# Tuning a minibinder against a Paenibacillus ferredoxin-domain protein

The target was a (2Fe-2S) ferredoxin domain-containing protein from Paenibacillus, or possibly one domain of it: MVQSVGNYNLDELQQHILICHGSSCKKNRAEEITAAIRDEVKTQKTSSILVTRTECLKRCSDACNAVIYPAGVWYKEMTPGAGRKLVKKLGKGKLMKKHISYHVGKYKEATP

The starting design was a 67-residue minibinder: NHLSKATKRDIDDLIDYIQDIIDTIIKFRQARRNGQDREAADYRREIISDIRDAIETARFIIRALNQ

Modelled complex:
Amino acid sequence: MVQSVGNYNLDELQQHILICHGSSCKKNRAEEITAAIRDEVKTQKTSSILVTRTECLKRCSDACNAVIYPAGVWYKEMTPGAGRKLVKKLGKGKLMKKHISYHVGKYKEATP
Amino acid sequence: NHLSKATKRDIDDLIDYIQDIIDTIIKFRQARRNGQDREAADYRREIISDIRDAIETARFIIRALNQ
């Protein structure tokens, strides 16, 4: 299917889900996971969550990886069921607490 | 050891869905008892959605066990 191109409206965006589609993650169900996540976002009819495929996120031992921005949470060993849960939790303003591999701290400007 | 890592992950996620379904059924029954019609309708929809997703997860597990 060919998608229309253009700029997604970011005004209501709360979280951006980045799903790794590097070769290791593709071998670990990245296509099924992405489909489940996108279906759940459609079901919730929300513009607060955007889903984007990425190339390798450099954590192949944790395949399949997903990251959410701006929360900064990295998820490991994703499944289609976990993907749907992630979307449901984000829709309620909550973080899915299982599958976490890392939580990146907030950006701080360097002090002079 | 007899199950793949992917199957074990799907099983763990199914358990989580079952726990969420139970919790939401309790809230649904409480909302109905209290006459909270809007909340009850929201919980009902959530239960149905979670049951459908649990079934999907279970189907992945069944396929893996039949291999």

The binding site was rich in positive charge. The target's helices supplied Arg84, Lys85, Lys88 and Lys92, and its loops added Arg29 and Lys98. The site also included the acidic Glu32, Glu40 and Glu77, and a small uncharged stretch made of Thr79, Pro80 and Gly81. The binder faced this surface with two helices.

Every structure and binding outcome described here was computed, not measured. In each round, a script applied one or two mutations to the baseline, meaning the best design so far.

## Round 1: R9K and E46R

Arg9, on the binder's first helix, lay against the target's Glu77 and formed a salt bridge with it, a pairing of opposite charges. Glu46, on the second helix, bridged to the target's Lys92.

The predicted affinity of the R9K/E46R variant came out behind that of the starting design, which remained the baseline. The variant could not be placed reliably on the target, so its contacts were unknown. Putting a positive arginine opposite Lys92 was a plausible cost, though shortening the side chain at position 9 may also have mattered.

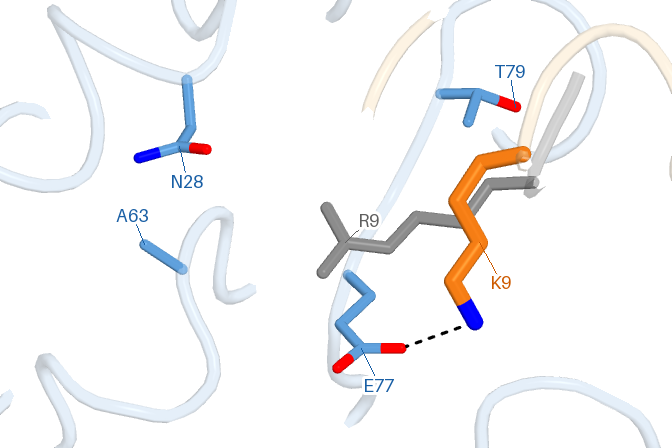
R9K, with the old side chain in gray, the new one in orange, and the target's Asn28, Ala63, Glu77 and Thr79 in blue. Here and below, any dashes link polar atoms that lie close in one sampled model; the description keeps to bonds found in a majority of the models.

## Round 2: S49A and D50E

These neighbors on the binder's second helix shared a partner, the target's Lys88. Ser49 hydrogen-bonded to it, and Asp50 paired with its charge.

The S49A/D50E variant was expected to bind more weakly than the baseline and was dropped. No dependable binding arrangement emerged. Alanine lacks serine's hydroxyl, and glutamate holds its charge one carbon farther out than aspartate, so either could have disturbed the fit around Lys88.

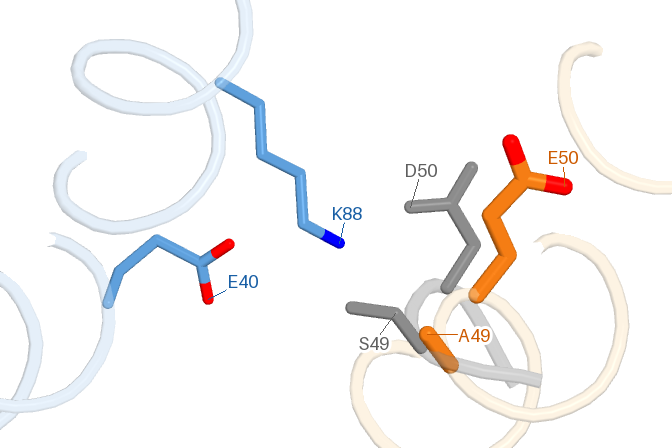
S49A and D50E beside the target's Glu40 and Lys88.

## Round 3: R9L and D23E

R9L replaced the binder arginine that paired with the target's Glu77. D23E lengthened a first-helix residue with no lasting contact across the interface.

Carrying both mutations, the modelled complex appeared far more stable, and this design became the baseline. Leu9 rested against the target's Glu77 and Thr79, while the binder's Lys5 now touched Glu77 and took over the salt bridge. Glu23 still had no steady partner. The contacts suggested that leucine added nonpolar packing without leaving Glu77 unpaired, although neither mutation was tested alone.

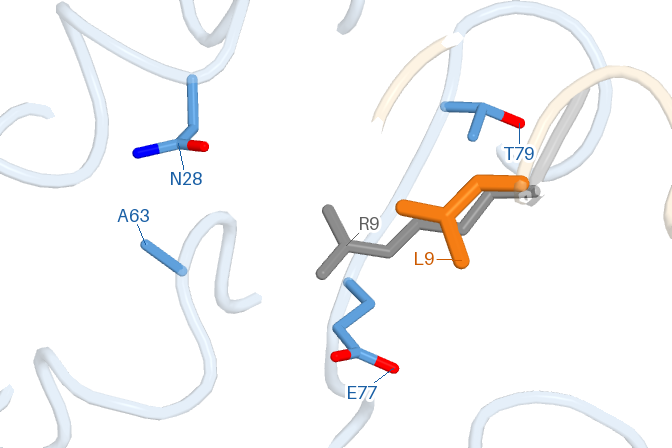
R9L with the target's Asn28, Ala63, Glu77 and Thr79.

## Round 4: D53R

Asp53, on the binder's second helix, had mixed surroundings. It leaned on the target's Arg84 and formed salt bridges with Arg84 and Lys88, but it also sat near the target's negatively charged Glu40.

According to the prediction, D53R made the binder far worse at holding the target, so it was discarded. The modelling gave no trustworthy placement. Any attraction to Glu40 was probably outweighed by bringing a positive charge up to Arg84 and Lys88.

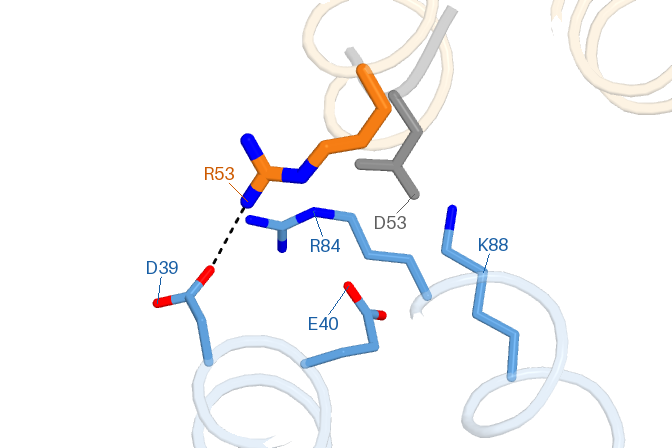
D53R among the target's Asp39, Glu40, Arg84 and Lys88.

## Round 5: L9M and D16N

The binder's Leu9 sat against the target's Glu77 and Thr79. Two turns along the same helix, Asp16 touched the target's Lys98 and formed a salt bridge with it.

The computed verdict on L9M with D16N was a large loss, and the baseline stood. Met9 kept leucine's partners, Asn16 still touched Lys98 but through a hydrogen bond, and the binder's Asp13 gained packing against the target's Thr79. Losing the charge pair was a likely cost, though the more flexible methionine could have contributed.

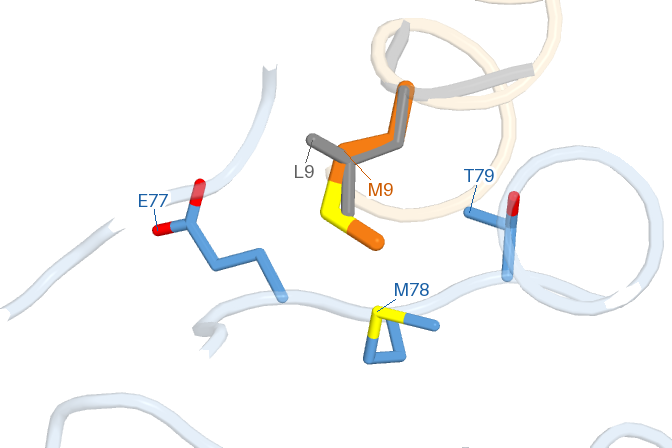
L9M beside the target's Glu77, Met78 and Thr79.

## Round 6: A6S and E23D

Ala6, early in the binder's first helix, only grazed the target's Arg29. E23D restored the original residue at a position without a steady target contact.

In predicted affinity, the A6S/E23D variant came out about even with the baseline and was not adopted. Ser6 hydrogen-bonded to Arg29, and Asp23 remained unengaged. An exposed hydrogen bond may add little because water offers similar ones. The result also fit the idea that Leu9 drove the gain in round 3.

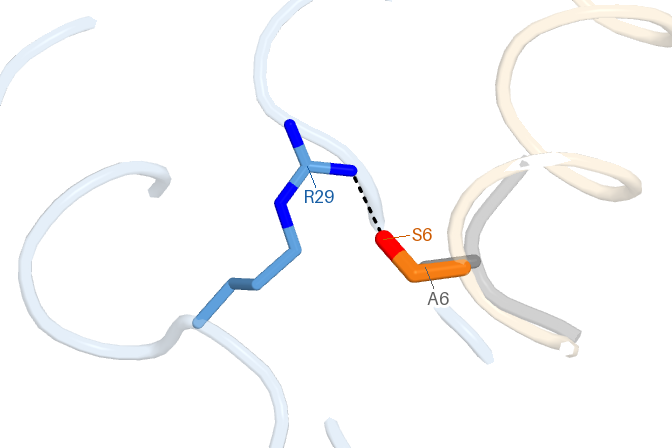
A6S next to the target's Arg29.

## Round 7: D53F

This mutation put an aromatic ring in place of the binder aspartate that bridged to the target's Arg84 and Lys88.

Far weaker binding was predicted for the D53F variant, and Asp53 stayed. There was no reliable complex to inspect. Phenylalanine brings no positive charge, so repulsion could not explain this loss. The missing acid, perhaps compounded by the ring's bulk, seemed the likelier cause.

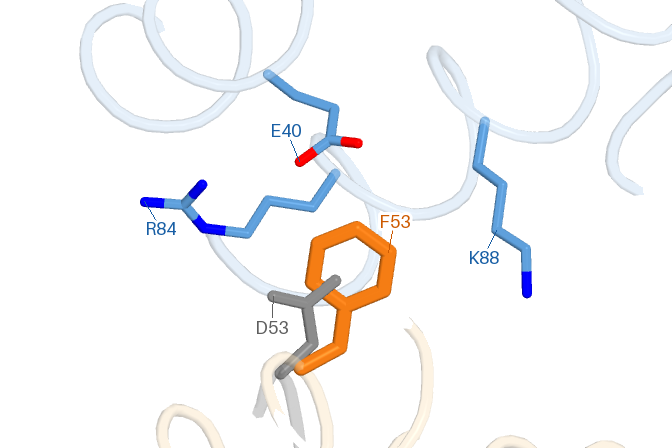
D53F with the target's Glu40, Arg84 and Lys88.

## Round 8: D10S and D13E

On the binder's first helix, Asp10 formed a salt bridge with the target's Arg29, and Asp13 hydrogen-bonded to the target's Thr79 and His99.

With D10S and D13E, the computed complex looked far less stable, and both were left behind. The binder's position became uncertain. Serine removed the charge facing Arg29, while glutamate may have been too long for the hydrogen bonds that aspartate made. The two effects could not be separated.

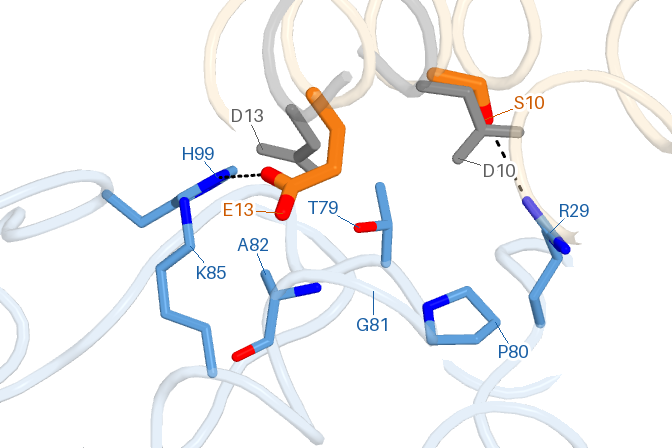
D10S and D13E with target residues including Arg29, Thr79, Gly81 and His99.

## Round 9: K5E and D53N

The binder's Lys5 had paired with the target's Glu77 since round 3. Asp53, the partner of the target's Arg84 and Lys88, was changed to its neutral look-alike, asparagine.

The prediction had K5E and D53N leaving the binder much less able to hold the target, so neither was kept. Glu5 made no lasting contact. Asn53 still lay against Arg84 but formed no salt bridges, and a backbone hydrogen bond between the binder's Ser49 and Lys88 disappeared. Broken charge pairs on both helices probably shared the blame.

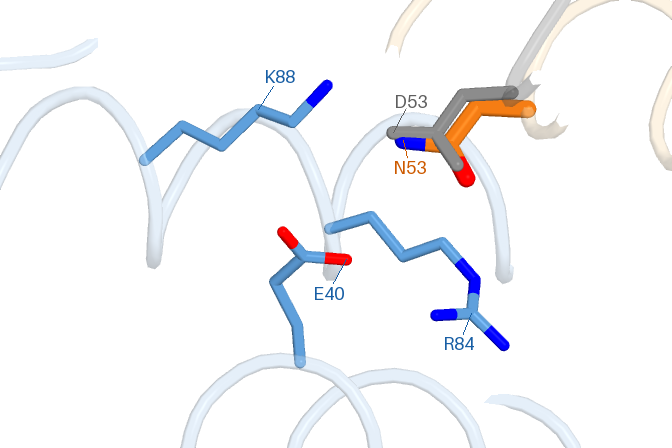
D53N beside the target's Glu40, Arg84 and Lys88.

## Round 10: Y17I and D53Q

Tyr17, on the binder's first helix, lay over the target's Gly81 and Lys85 and hydrogen-bonded to the backbone there. Asp53 engaged the target's Arg84 and Lys88 as before.

For Y17I with D53Q, the predicted result was a large loss, leaving the baseline unchanged. No convincing docking geometry was found. Glutamine again removed the charge at position 53, and the branched isoleucine may have been a poor substitute for a flat ring.

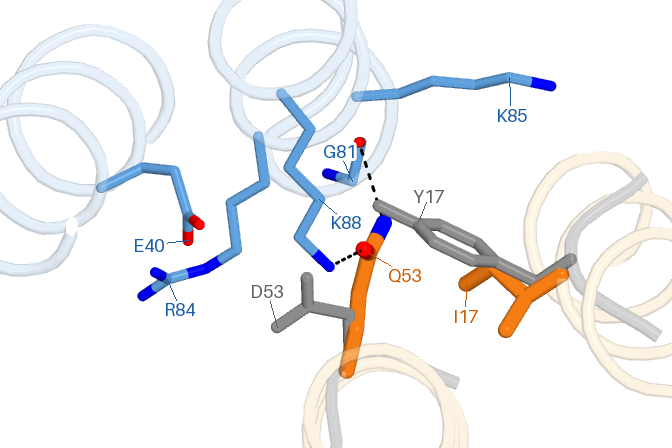
Y17I and D53Q with the target's Glu40, Gly81, Arg84, Lys85 and Lys88.

## Round 11: D16Q and F60E

The binder's Asp16 paired with the target's Lys98, while Phe60, on the second helix, rested on the target's Pro80.

Set against the baseline, the D16Q/F60E variant fell far behind in computed affinity and was rejected. Its placement was too uncertain to read contacts from. It presumably gave up both a salt bridge and the nonpolar contact that an aromatic ring can make with proline.

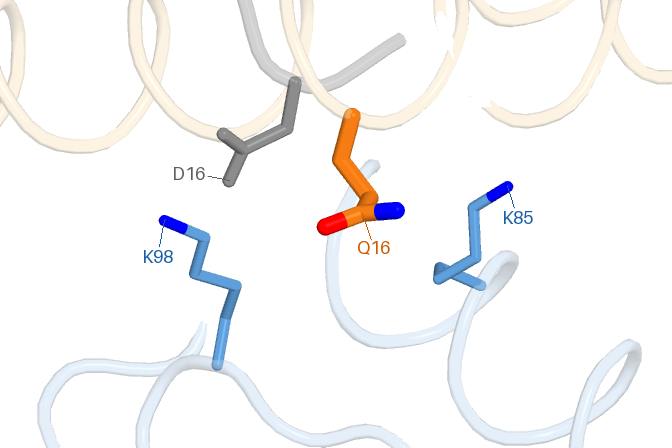
D16Q near the target's Lys85 and Lys98.

## Round 12: Y17F

Y17F removed just the hydroxyl from the binder's Tyr17, which covered the target's Gly81 and Lys85 and hydrogen-bonded to their backbone.

The variant was expected to bind more strongly and became the new baseline. Phe17 kept the packing on both residues. The binder's Asp13 settled against Gly81 and lost its hydrogen bond to the target's His99, and the backbone bond between binder Ser49 and target Lys88 also went.

Glycine has no side chain, so it leaves a flat patch that suits a ring. The hydroxyl may have cost more in shed water or constrained geometry than its hydrogen bonds repaid.

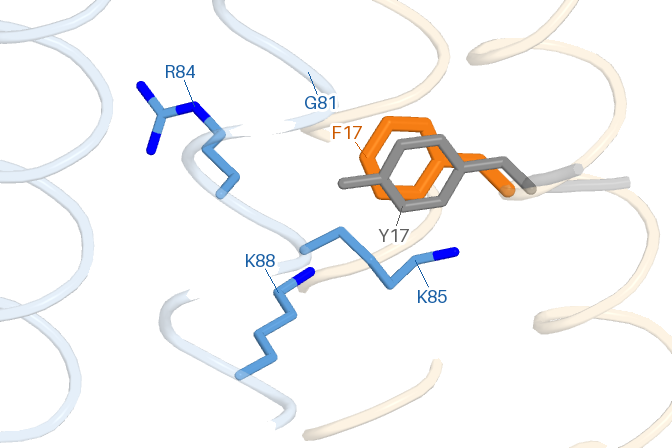
Y17F with the target's Gly81, Arg84, Lys85 and Lys88.

## Round 13: I25T and F60Y

Ile25, on the binder's first helix, had no regular contact with the target. Phe60 sat on the target's Pro80.

With I25T and F60Y, the modelled complex appeared about as stable as the baseline, which was retained. Thr25 found no steady partner, and Tyr60 kept the contact with Pro80. The ring seemed to be what counted at this position, with room for an added hydroxyl.

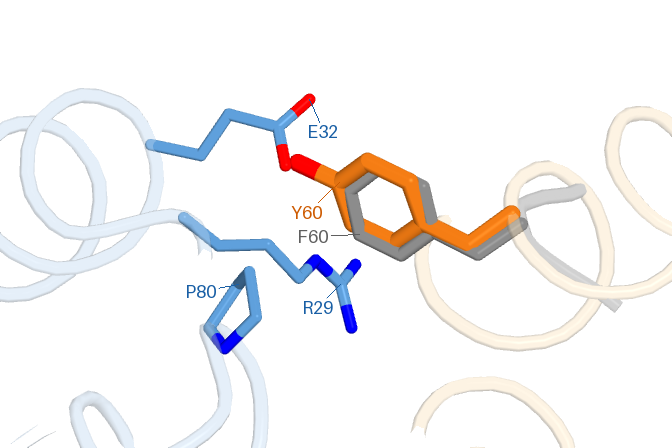
F60Y beside the target's Arg29, Glu32 and Pro80.

## Round 14: D16S and F17Y

These binder residues sat side by side, with Asp16 bridging to the target's Lys98 and Phe17 covering the target's Gly81 and Lys85.

By the prediction, D16S and F17Y loosened the binder's hold, and they were not carried forward. Ser16 still touched Lys98, without the salt bridge, and hydrogen-bonded to Lys85. The hydrogen bonds lost in round 12 returned, and the binder's Asp13 lifted off Gly81. Undoing Y17F could have explained the loss by itself, so the effect of serine remained unclear.

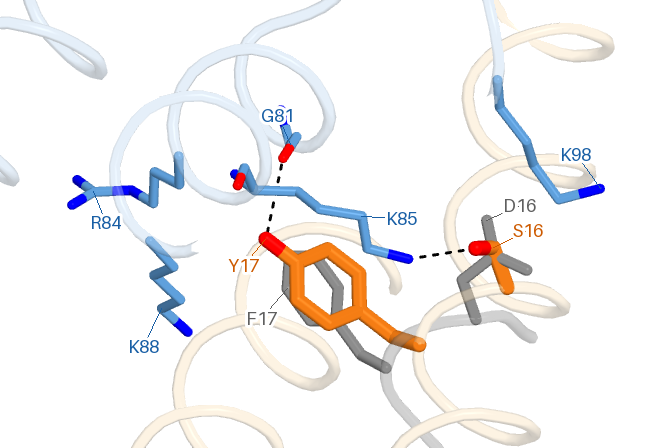
D16S and F17Y with the target's Gly81, Arg84, Lys85, Lys88 and Lys98.

## Round 15: A6Q and A64G

The binder's Ala6 made only glancing contact with the target's Arg29. Ala64, near the end of the second helix, had no steady target partner.

The computed verdict on A6Q with A64G was a gain, and both joined the baseline. Gln6 lay against Arg29, while Gly64 remained unengaged. The binder's Arg63 also ended up near Arg29, a normally unfavorable meeting of like charges. Glutamine's longer reach was the most visible explanation for the gain, but glycine might have helped by letting the helix end adjust.

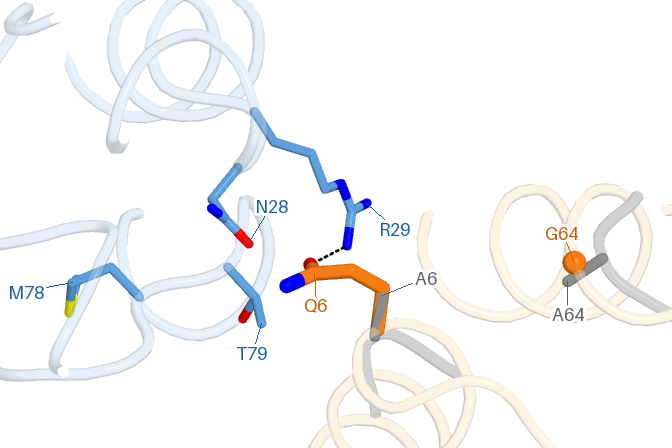
A6Q and A64G with the target's Asn28, Arg29, Met78 and Thr79.

## Round 16: D50N

D50N neutralized the binder's Asp50, which formed a salt bridge with the target's Lys88.

The variant's predicted affinity came out roughly level with the baseline, so Asp50 was kept. Asn50 hydrogen-bonded to Lys88, and the binder's Glu56 lost its packing against the target's Arg84. The charge at position 50 may have been dispensable because the binder's Asp53 also paired with Lys88.

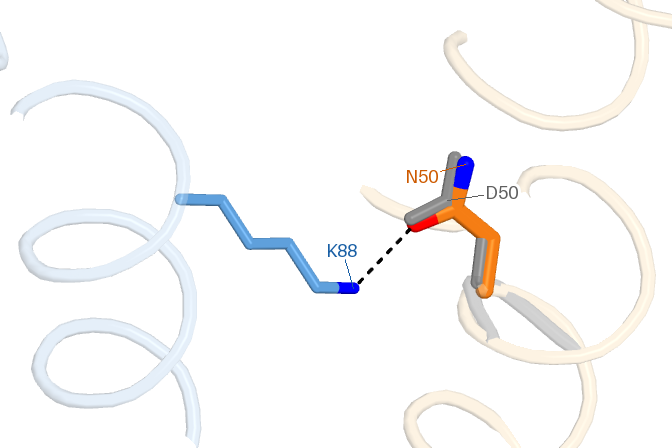
D50N next to the target's Lys88.

## The best design

The best design came from round 15 and carried A6Q, R9L, Y17F, D23E and A64G. It was predicted to bind far better than the start, with a confidently modelled interface. In that model, Phe17 rested on the target's Gly81, Phe60 touched the target's Glu32 as well as Pro80, and the binder's Arg63 formed a salt bridge with Glu32.

Its sequence was: NHLSKQTKLDIDDLIDFIQDIIETIIKFRQARRNGQDREAADYRREIISDIRDAIETARFIIRGLNQ

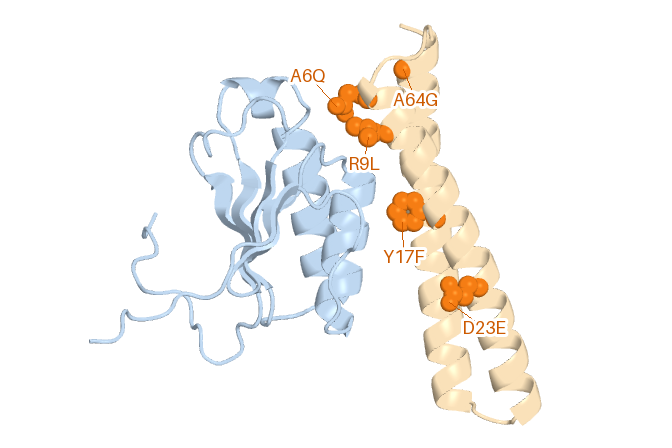
The final complex, with the target in pale blue, the binder in pale orange, and side chains that differ from the start as orange spheres.

## What this target wants from a binder

The predictions favored an acidic face matched to the target's positive charges. Binder Asp10 met target Arg29, and likewise Asp16 met Lys98, Asp20 met Lys85, Glu46 met Lys92 and Glu56 met Arg84. The strongest case was for Asp53, facing the target's Arg84 and Lys88, since every variant that replaced it fared far worse, including both single mutations. Evidence for the other pairs came from double mutations or contacts alone, and binder position 50 tolerated a neutral asparagine.

Among those charges, the predictions favored uncharged packing. That meant phenylalanine at binder position 17 over the target's Gly81, and phenylalanine or tyrosine at 60 over its Pro80. Less certainly, it meant glutamine at 6 against the target's Arg29 and leucine at 9 against its Glu77 and Thr79, with binder Lys5 supplying the salt bridge.

The changes to avoid, by these predictions, were reversing paired charges and putting an acid in place of the ring at position 60. Lengthening the binder's Asp13 or Asp50 also called for caution, as each change was part of a variant with weaker predicted binding. Extra hydrogen bonds were no guarantee of improvement, and at position 17 the plain ring did better without them.